# Changing a nanobody against the CyaB peptidase domain

The target was the peptidase C39 domain of CyaB, the cyclolysin secretion/processing ATP-binding protein of Bordetella pertussis.

Target sequence: QCASVPDSGLLCLVMLARYHGLAADPEQLRHEFAEQAFCSETIQLAARRVGLKVRRHRPAPARLPRAPLPAIALDRQGGYFVLARFEPGADQAVLIQRPGQAPARLGQAEFEALWAGELLLC

Starting nanobody, numbered sequentially along the chain: EVQLVESGGGLVQPGGSLTLSCAASGSTFSDYRMAWYRQAPGKKRELVAGIYTGGSAEYMDSVKGRFTISRDNAKNSVYLQMNSLRAEDTAVYYCAAIWALSLGEQFQYWGQGTLVTVSS

A model of the two together, with the target as the first chain:
């Protein structure tokens, strides 16, 4: 289920590690974890290996603005993306990034349709 | 869309100091990793120093202990303090930015450069 988009969890972890100035080599991580699917448990283990501590949370949507961002978010297709921040403004746009793609700006309804309700927080 | 403008270059004697500044505009600056690159005549452009959004820094070996990179997110600026300058530091210095969550390692936005000449 969580591996329906190959490598998305690994790549989101690498993005988050690099954001924090930590070394993260995707090839070394793939090898070390025997190319296991990077679902939440494996992401948390690999995060510790590179010096990050992440925890799974399922916050209510109203509490999202208080979450420590950026964070790794589960999509409804079982892949992962990075939830980067909420933008100020009347539409309350949500900035996300899928691995290998440009940052995307979503409306609230689009985000709710994408996000499965789970975050991995630092 | 990020626009970068460098300043502070000039002529300085060996052993002297300069501070380079880079002003960023057009996007939320705190979302970007910043770096200084330099290019001397006839040489490839090389990374001098980089700084992450949280303030941690990296340096090429030949400038460690002499150069300090810093950033001020409130002023949308990055700085390079250059001390104990040597003739081999002569180059055009470029400010560069990359989105902090990028998987790519190639910097996306570049300034026009500022010339630093170290000469007697």
């Amino acid at each position: 289920q969580c591996a329906s988009v190959p490598d998305s969890g690994l790549l989101c972890l690498v993005m988050l590690a690099r954001y924090h100035g930590l070394a993260a080599d995707p090839e070394q991580l793939r090898h070390e974890f025997a190319e296991q699917a990077f679902c939440s448990e494996t992401i948390q283990l690999a995060a510790r290996r590179v010096g990050l501590k992440v925890r799974r949370h399922r916050p209510a949507p109203a509490r999202l603005p208080r979450a420590p961002l950026p964070a790794i978010a589960l999509d409804r297709q079982g892949g992962y993306f990075v939830l980067a921040r909420f933008e100020p403004g009347a539409d309350q746009a949500v900035l996300i990034q899928r691995p290998g793609q440009a940052p995307a700006r979503l409306g609230q309804a689009e985000f709710e349709a994408l996000w499965a309700g789970e975050l991995l927080l630092c | 869309e990020v626009q970068l403008v460098e300043s502070g270059g000039g002529l300085v004697q060996p052993g002297g100091s300069l501070t380079l500044s880079c002003a960023a505009s057009g996007s939320t600056f705190s979302d970007y990793r910043m770096a200084w690159y330099r290019q001397a005549p006839g040489k490839k452009r090389e990374l001098v120093a980089g700084i992450y959004t949280g303030g941690s820094a990296e340096y090429m070996d030949s400038v460690k202990g002499r150069f300090t990179i810093s950033r001020d997110n409130a002023k949308n600026s990055v700085y390079l303090q250059m001390n104990s300058l040597r003739a081999e530091d002569t180059a055009v210095y470029y400010c560069a930015a990359i989105w902090a969550l990028s998987l790519g390692e190639q910097f996306q936005y570049w300034g026009q450069g500022t010339l630093v000449t170290v000469s007697s």

All structures here were computed rather than measured, and every gain or loss in binding refers to how a structure prediction model scored that variant's interface.

1. The first candidate, T53P+A57T, was slightly superior to the starting design by the score and became the parent. In CDR2, T53 had only grazed target Y19, whereas proline rested against it, plausibly because its nonpolar ring suits an aromatic neighbor. Position 57 had no lasting contact before or after, and binder L101 lost its contact with target A84. Neither change was tested alone.

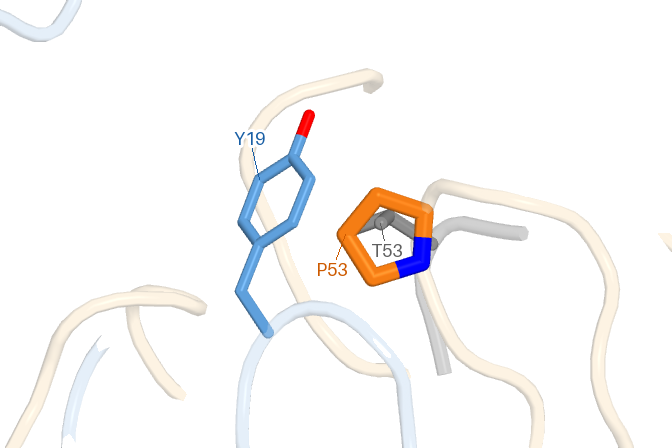
T53P beside target Y19, with the old side chain in gray, the new one in orange and the target residue in blue. In every panel, a dashed line is a polar contact in that particular model; the description keeps to bonds found in a majority of the models.

2. E105D+F107Y scored about level with the parent, which stayed in place. In CDR3, E105 had formed a salt bridge with target R18, and the shorter aspartate did not keep it. Neither aromatic residue at 107 engaged the target, while binder L103 slipped off target P99. The salt bridge appeared to be dispensable.

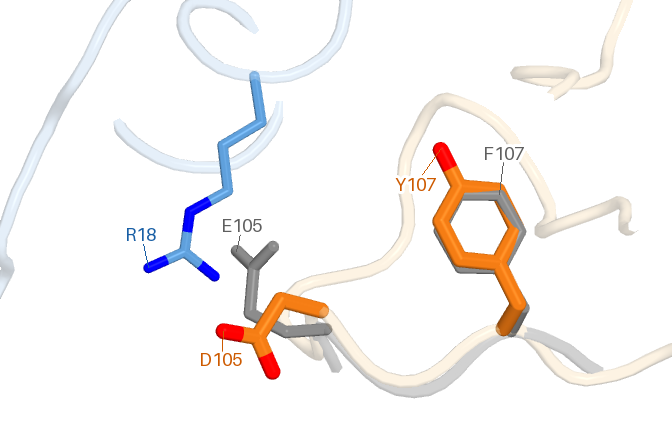
E105D+F107Y, shown with target R18.

3. D31Q+P53V was inferior by the score. Glutamine in CDR1 gave up the salt bridge from D31 to target R85 and only brushed target A84, R85 and L95. Valine at 53 still lay against target Y19. Removing a charge pair without adding close packing may have been the cost, though the loss of proline's rigidity could also have mattered.

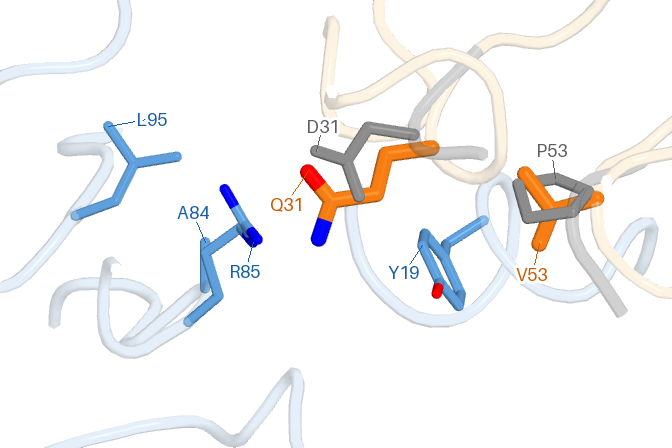
D31Q+P53V among target Y19, A84, R85 and L95.

4. The single change W99S came out slightly inferior. The CDR3 tryptophan had covered target L95 and P103 and made a hydrogen bond to target Q97. Serine kept a bond to Q97 but lost the packing, while binder S56 gained a hydrogen bond to the backbone of target H20. The large ring therefore seemed to make a modest contribution.

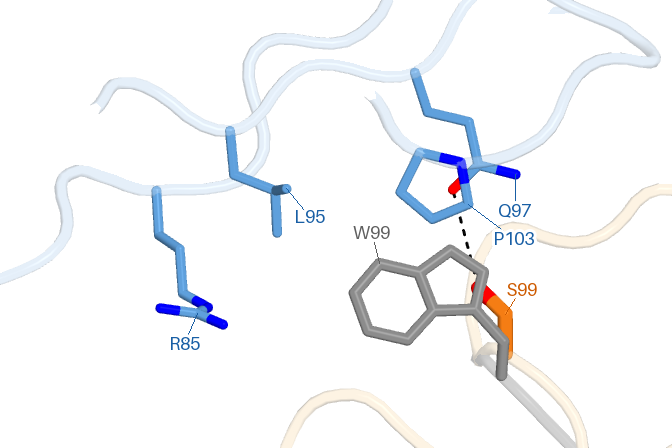
W99S with target R85, L95, Q97 and P103.

5. D31L+G54A was far superior by the score and took over as parent. Leucine replaced the salt bridge to target R85 with packing against the same residue, a reminder that arginine offers a stretch of hydrocarbon as well as a charge. A54 lightly touched target H20, where glycine had made no steady contact. The backbone of binder S27 gained a hydrogen bond to target R85, and binder L103 left target P99. Nonpolar packing at 31 is an attractive explanation, but its share cannot be separated from that of G54A.

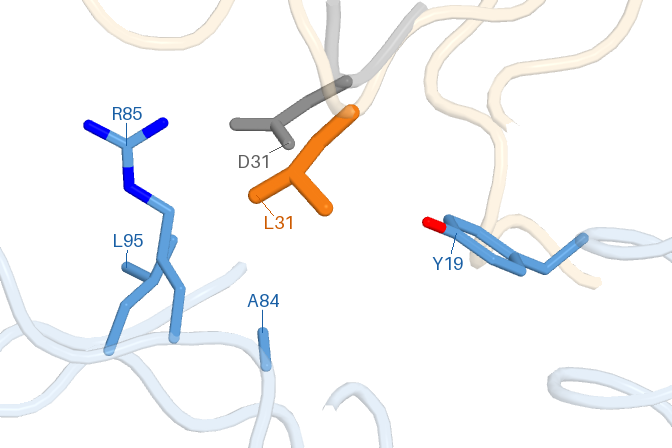
D31L with target Y19, A84, R85 and L95.

6. With Y52F+I98R, the score hardly moved, and the parent was retained. Phenylalanine sat on target G21 just as tyrosine had, suggesting that this contact did not need the hydroxyl. R98 just reached target R18, whereas isoleucine had had no steady partner, and binder W99 lost its packing on target L95.

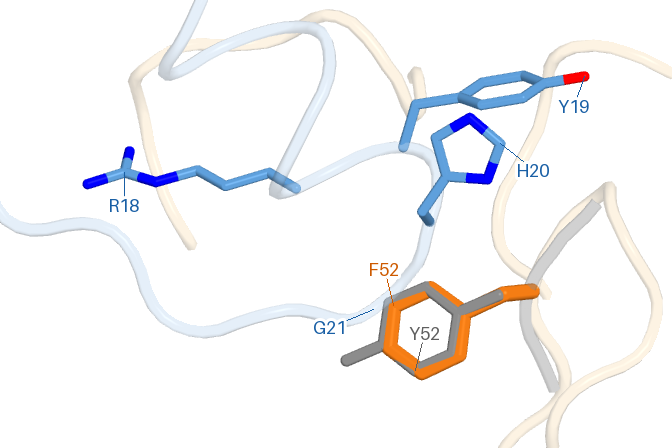
Y52F near target R18, Y19, H20 and G21.

7. A100L+G104S was comparable to the parent and was not kept. Leucine extended the contact at 100 from target Y19 to R18 as well, while position 104 stayed at the fringe of R18. Binder S27, L31 and L101 picked up contacts, but W99 and L103 shed some packing and E105 lost its salt bridge. These gains and losses may have offset each other.

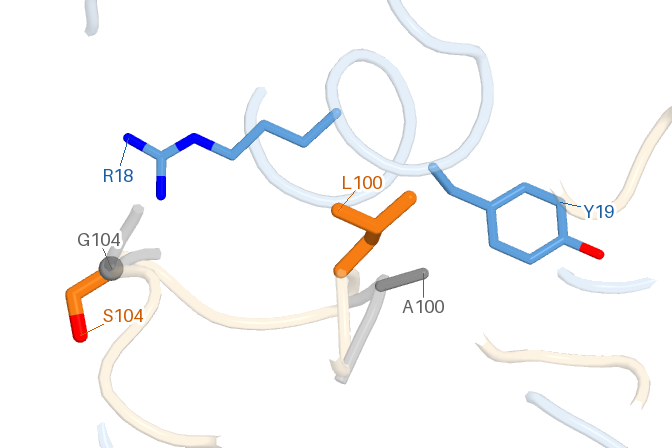
A100L+G104S beside target R18 and Y19.

8. W99H+A100D proved far inferior by the score. H99 bonded to target Q97 through its backbone and lay on target A102 and P103, without the old contact to L95. D100 left target Y19 for target G100. The nanobody shifted, taking its L31 off target R85 and its L101 off target M15 and P70. A charge may have been unwelcome where alanine had met an aromatic ring, although the histidine could share the blame.

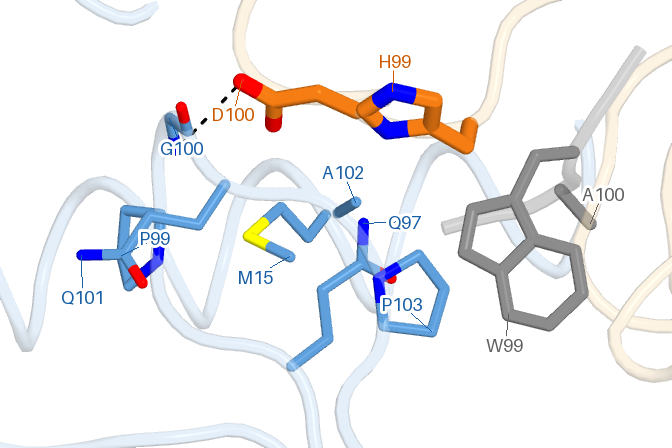
W99H+A100D with target M15, Q97, G100, A102 and P103.

9. By the score, L101V+E105N was far inferior. L101 had nestled among target M15, Y19, P70 and V82, a largely hydrophobic pocket. The shorter valine kept the first two and touched target Q97, but no longer reached P70 or V82. N105 could not form the salt bridge to target R18. Since candidates 2 and 7 had lost that bridge without an overall penalty, the underfilled pocket is the likelier cause.

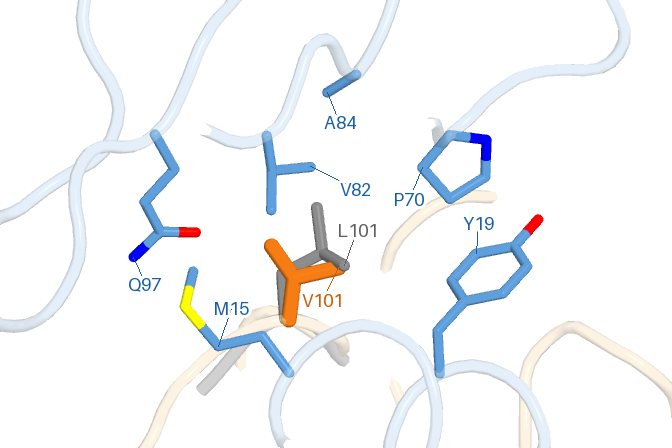
L101V among target M15, Y19, P70, V82, A84 and Q97.

10. L31F was slightly superior and became the new parent. Leucine had packed only on target R85, while phenylalanine spread across target Y19, A84, R85 and L95. The backbones of binder L101 and S102 gained hydrogen bonds to target Q97 and R18, respectively, although binder W99 gave up target L95. As this change came alone, the gain belongs to phenylalanine, whose broad ring probably covered the patch better.

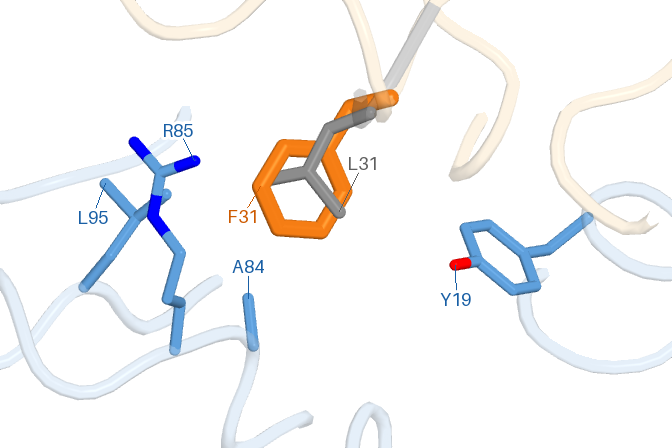
L31F with target Y19, A84, R85 and L95.

11. G104S on its own left the score essentially unchanged and was not carried forward. Serine, like glycine, merely skimmed target R18, and the backbone of binder S102 lost its hydrogen bond to that arginine. The added hydroxyl apparently found nothing useful to do.

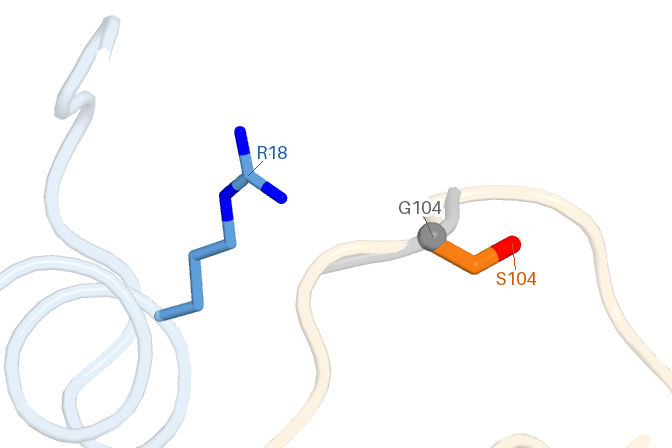
G104S next to target R18.

12. S56R+A100L was far inferior to the parent. Before the change, S56 had lain at the edge of target H20 and G21, and A100 against target Y19. Afterward the nanobody could not be placed reliably, so there were no new contacts to interpret. A100L had been tolerated in candidate 7, but with a different parent and partner change, so either larger side chain could have been responsible.

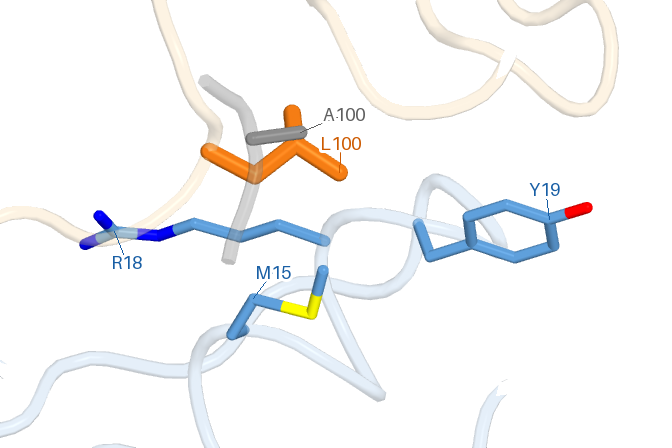
A100L with target M15, R18 and Y19, with the old binder laid onto the new pose.

13. P53G+E105D scored as inferior. Glycine exchanged proline's packing on target Y19 for a hydrogen bond between their backbones, and binder A54 also engaged that tyrosine. This time D105 kept the salt bridge to target R18. Binder F31 traded target L95 for P70, and binder L101 and S102 lost their backbone hydrogen bonds. Because E105D had been tolerated in candidate 2, a more flexible CDR2 without the proline ring is the stronger suspect.

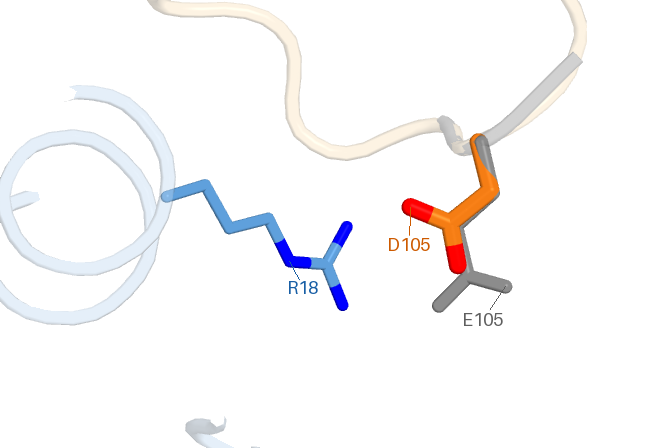
E105D beside target R18.

14. S102G was neither superior nor inferior to any clear degree, so the parent stood. The backbone hydrogen bond from 102 to target R18 disappeared, leaving glycine in faint contact with target M15 and R18. Neighboring binder residues A100 and L101 also lost contacts, while A54 settled against target Y19. The serine did not seem essential.

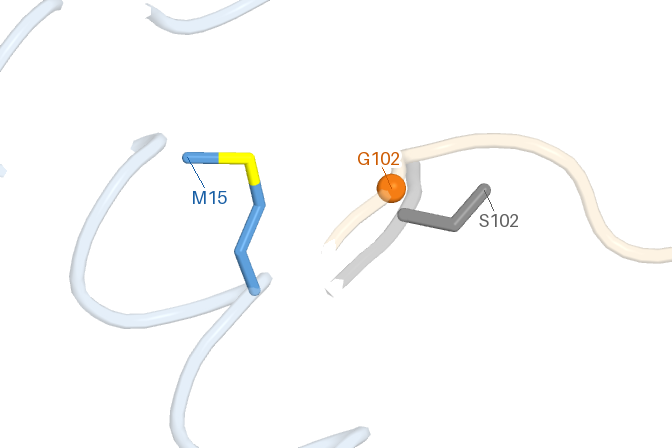
S102G near target M15.

15. F31I+L101Y turned out far inferior by the score. Of the target patch that phenylalanine had covered, isoleucine retained only L95. Y101 kept leucine's pocket partners and added target A84, but lost the backbone hydrogen bond to target Q97. Binder W99 also lost its bond to Q97, binder L103 left target L11, and CDR1 rearranged its contacts around target R85. Tyrosine may have been too bulky for the pocket, isoleucine a poor substitute for a flat ring, or both.

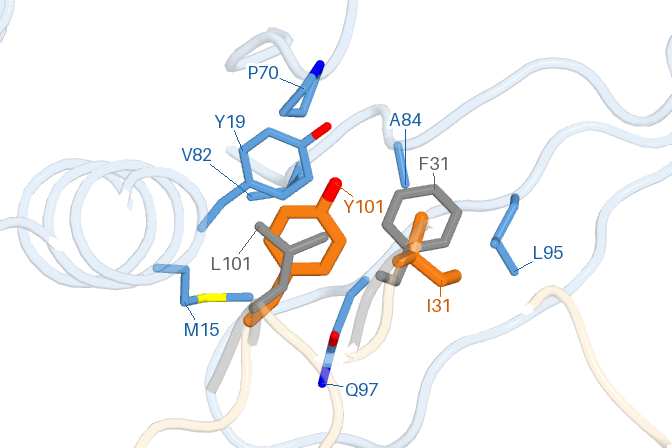
F31I+L101Y among target M15, Y19, P70, V82, A84, L95 and Q97.

16. For F31L+A100L, the score was far inferior to the parent's. The nanobody moved, with L31 now on target A84 and P103, and L100 against target M15, R18 and Y19. Binder L101 lost target Y19, and binder W99 lost target Q97 and P103. The larger residue at 100 may have displaced the loop. Yet this sequence differed from candidate 7 only in lacking G104S, and the contacts do not explain why the two fared so differently.

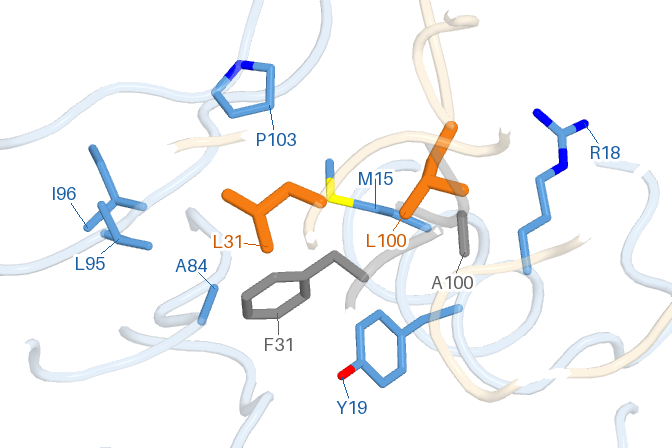
F31L+A100L with target M15, R18, Y19, A84, L95 and P103.

17. P53L+L101T was far inferior, and the prediction yielded no trustworthy arrangement of the complex. In the parent, P53 had leaned on target Y19 and L101 had filled the hydrophobic pocket. A smaller, more polar threonine would be expected to suit that pocket poorly, in line with candidate 9, but replacing the proline may have contributed.

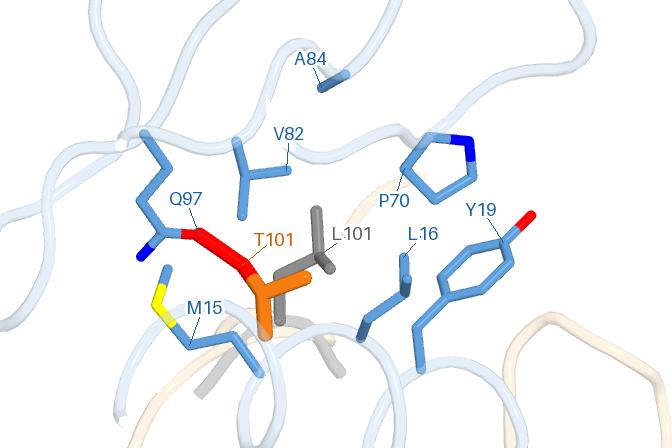
L101T among target M15, L16, Y19, P70, V82, A84 and Q97.

18. A54N+S102D was inferior by the score. N54 remained peripheral, just touching target H20, and D102 lost the backbone hydrogen bond to target R18 without forming a salt bridge in return. Binder L101 let go of target P70 and Q97, although binder A100 gained a backbone bond to target Y19. Putting an acid near an arginine was not enough to pair them, and it may have disturbed the adjacent leucine.

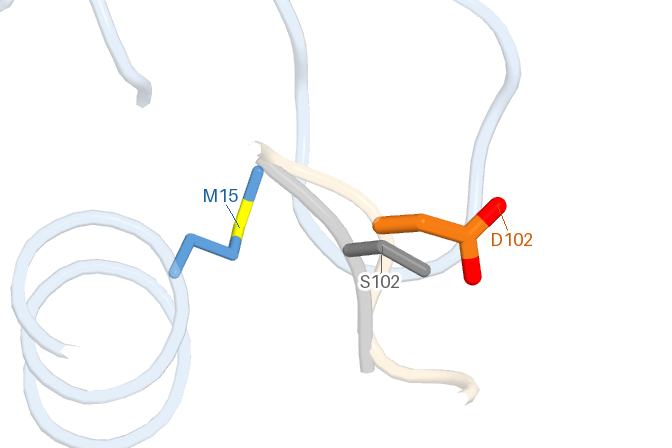
S102D near target M15.

19. S56H roughly tied with the parent and was not adopted. Serine had grazed target H20 and G21, and histidine grazed only H20. Binder W99 and A100 gained contacts with target Q97 and Y19, respectively, while binder F31 came off Y19. Position 56 seemed to have room for histidine but little to offer it.

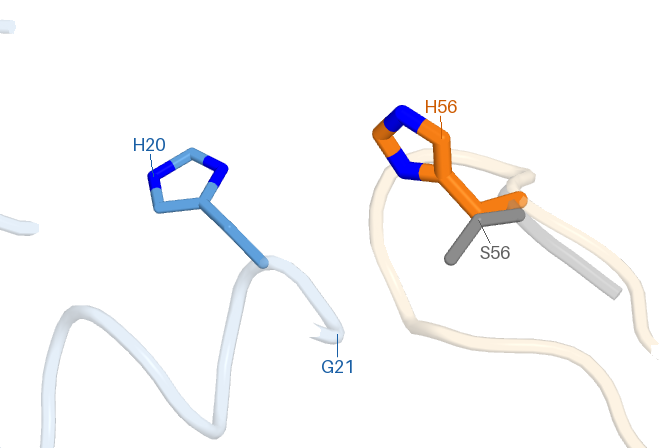
S56H beside target H20 and G21.

The best design overall was candidate 10, which carried D31F+T53P+G54A+A57T relative to the start. It was far superior to the starting nanobody by the score, and its interface was predicted with confidence.

Final sequence: EVQLVESGGGLVQPGGSLTLSCAASGSTFSFYRMAWYRQAPGKKRELVAGIYPAGSTEYMDSVKGRFTISRDNAKNSVYLQMNSLRAEDTAVYYCAAIWALSLGEQFQYWGQGTLVTVSS

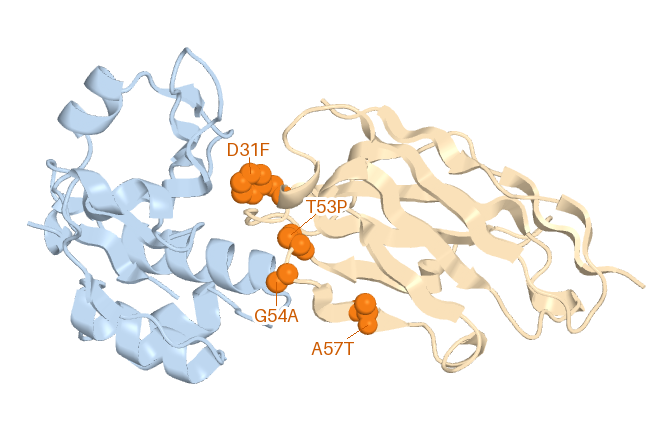
The whole final complex, with the target in pale blue, the binder in pale orange and the side chains that differ from the start as orange spheres.

The predictions favor a binder that covers the nonpolar surface around target Y19 with closely fitting side chains. In CDR3, that means leucine at 101, in the pocket formed by target M15, Y19, P70 and V82. Binder L103 lies on target L11, V14 and M15, though it was never varied. Tryptophan at 99 adds a modest benefit beside target Q97 and P103, and alanine is the safest choice at 100. In CDR1, position 31 favors a hydrophobic residue, with phenylalanine slightly ahead of leucine, even though target R85 might seem to invite an acid. In CDR2, the favored combination is an aromatic ring at 52 on target G21, proline at 53 on target Y19, and alanine at 54.

The predictions are less particular about the salt bridge from binder position 105, and they tolerate histidine at 56, glycine at 102 and serine at 104. They argue against smaller, polar or bulkier replacements for L101, acids at 100 or 102, arginine at 56 and giving up P53, and they make leucine at 100 a risk. Those warnings all come from paired changes, so the individual culprits remain inferences. The most consistent concerns binder L101, since every candidate that replaced it was far inferior by the score.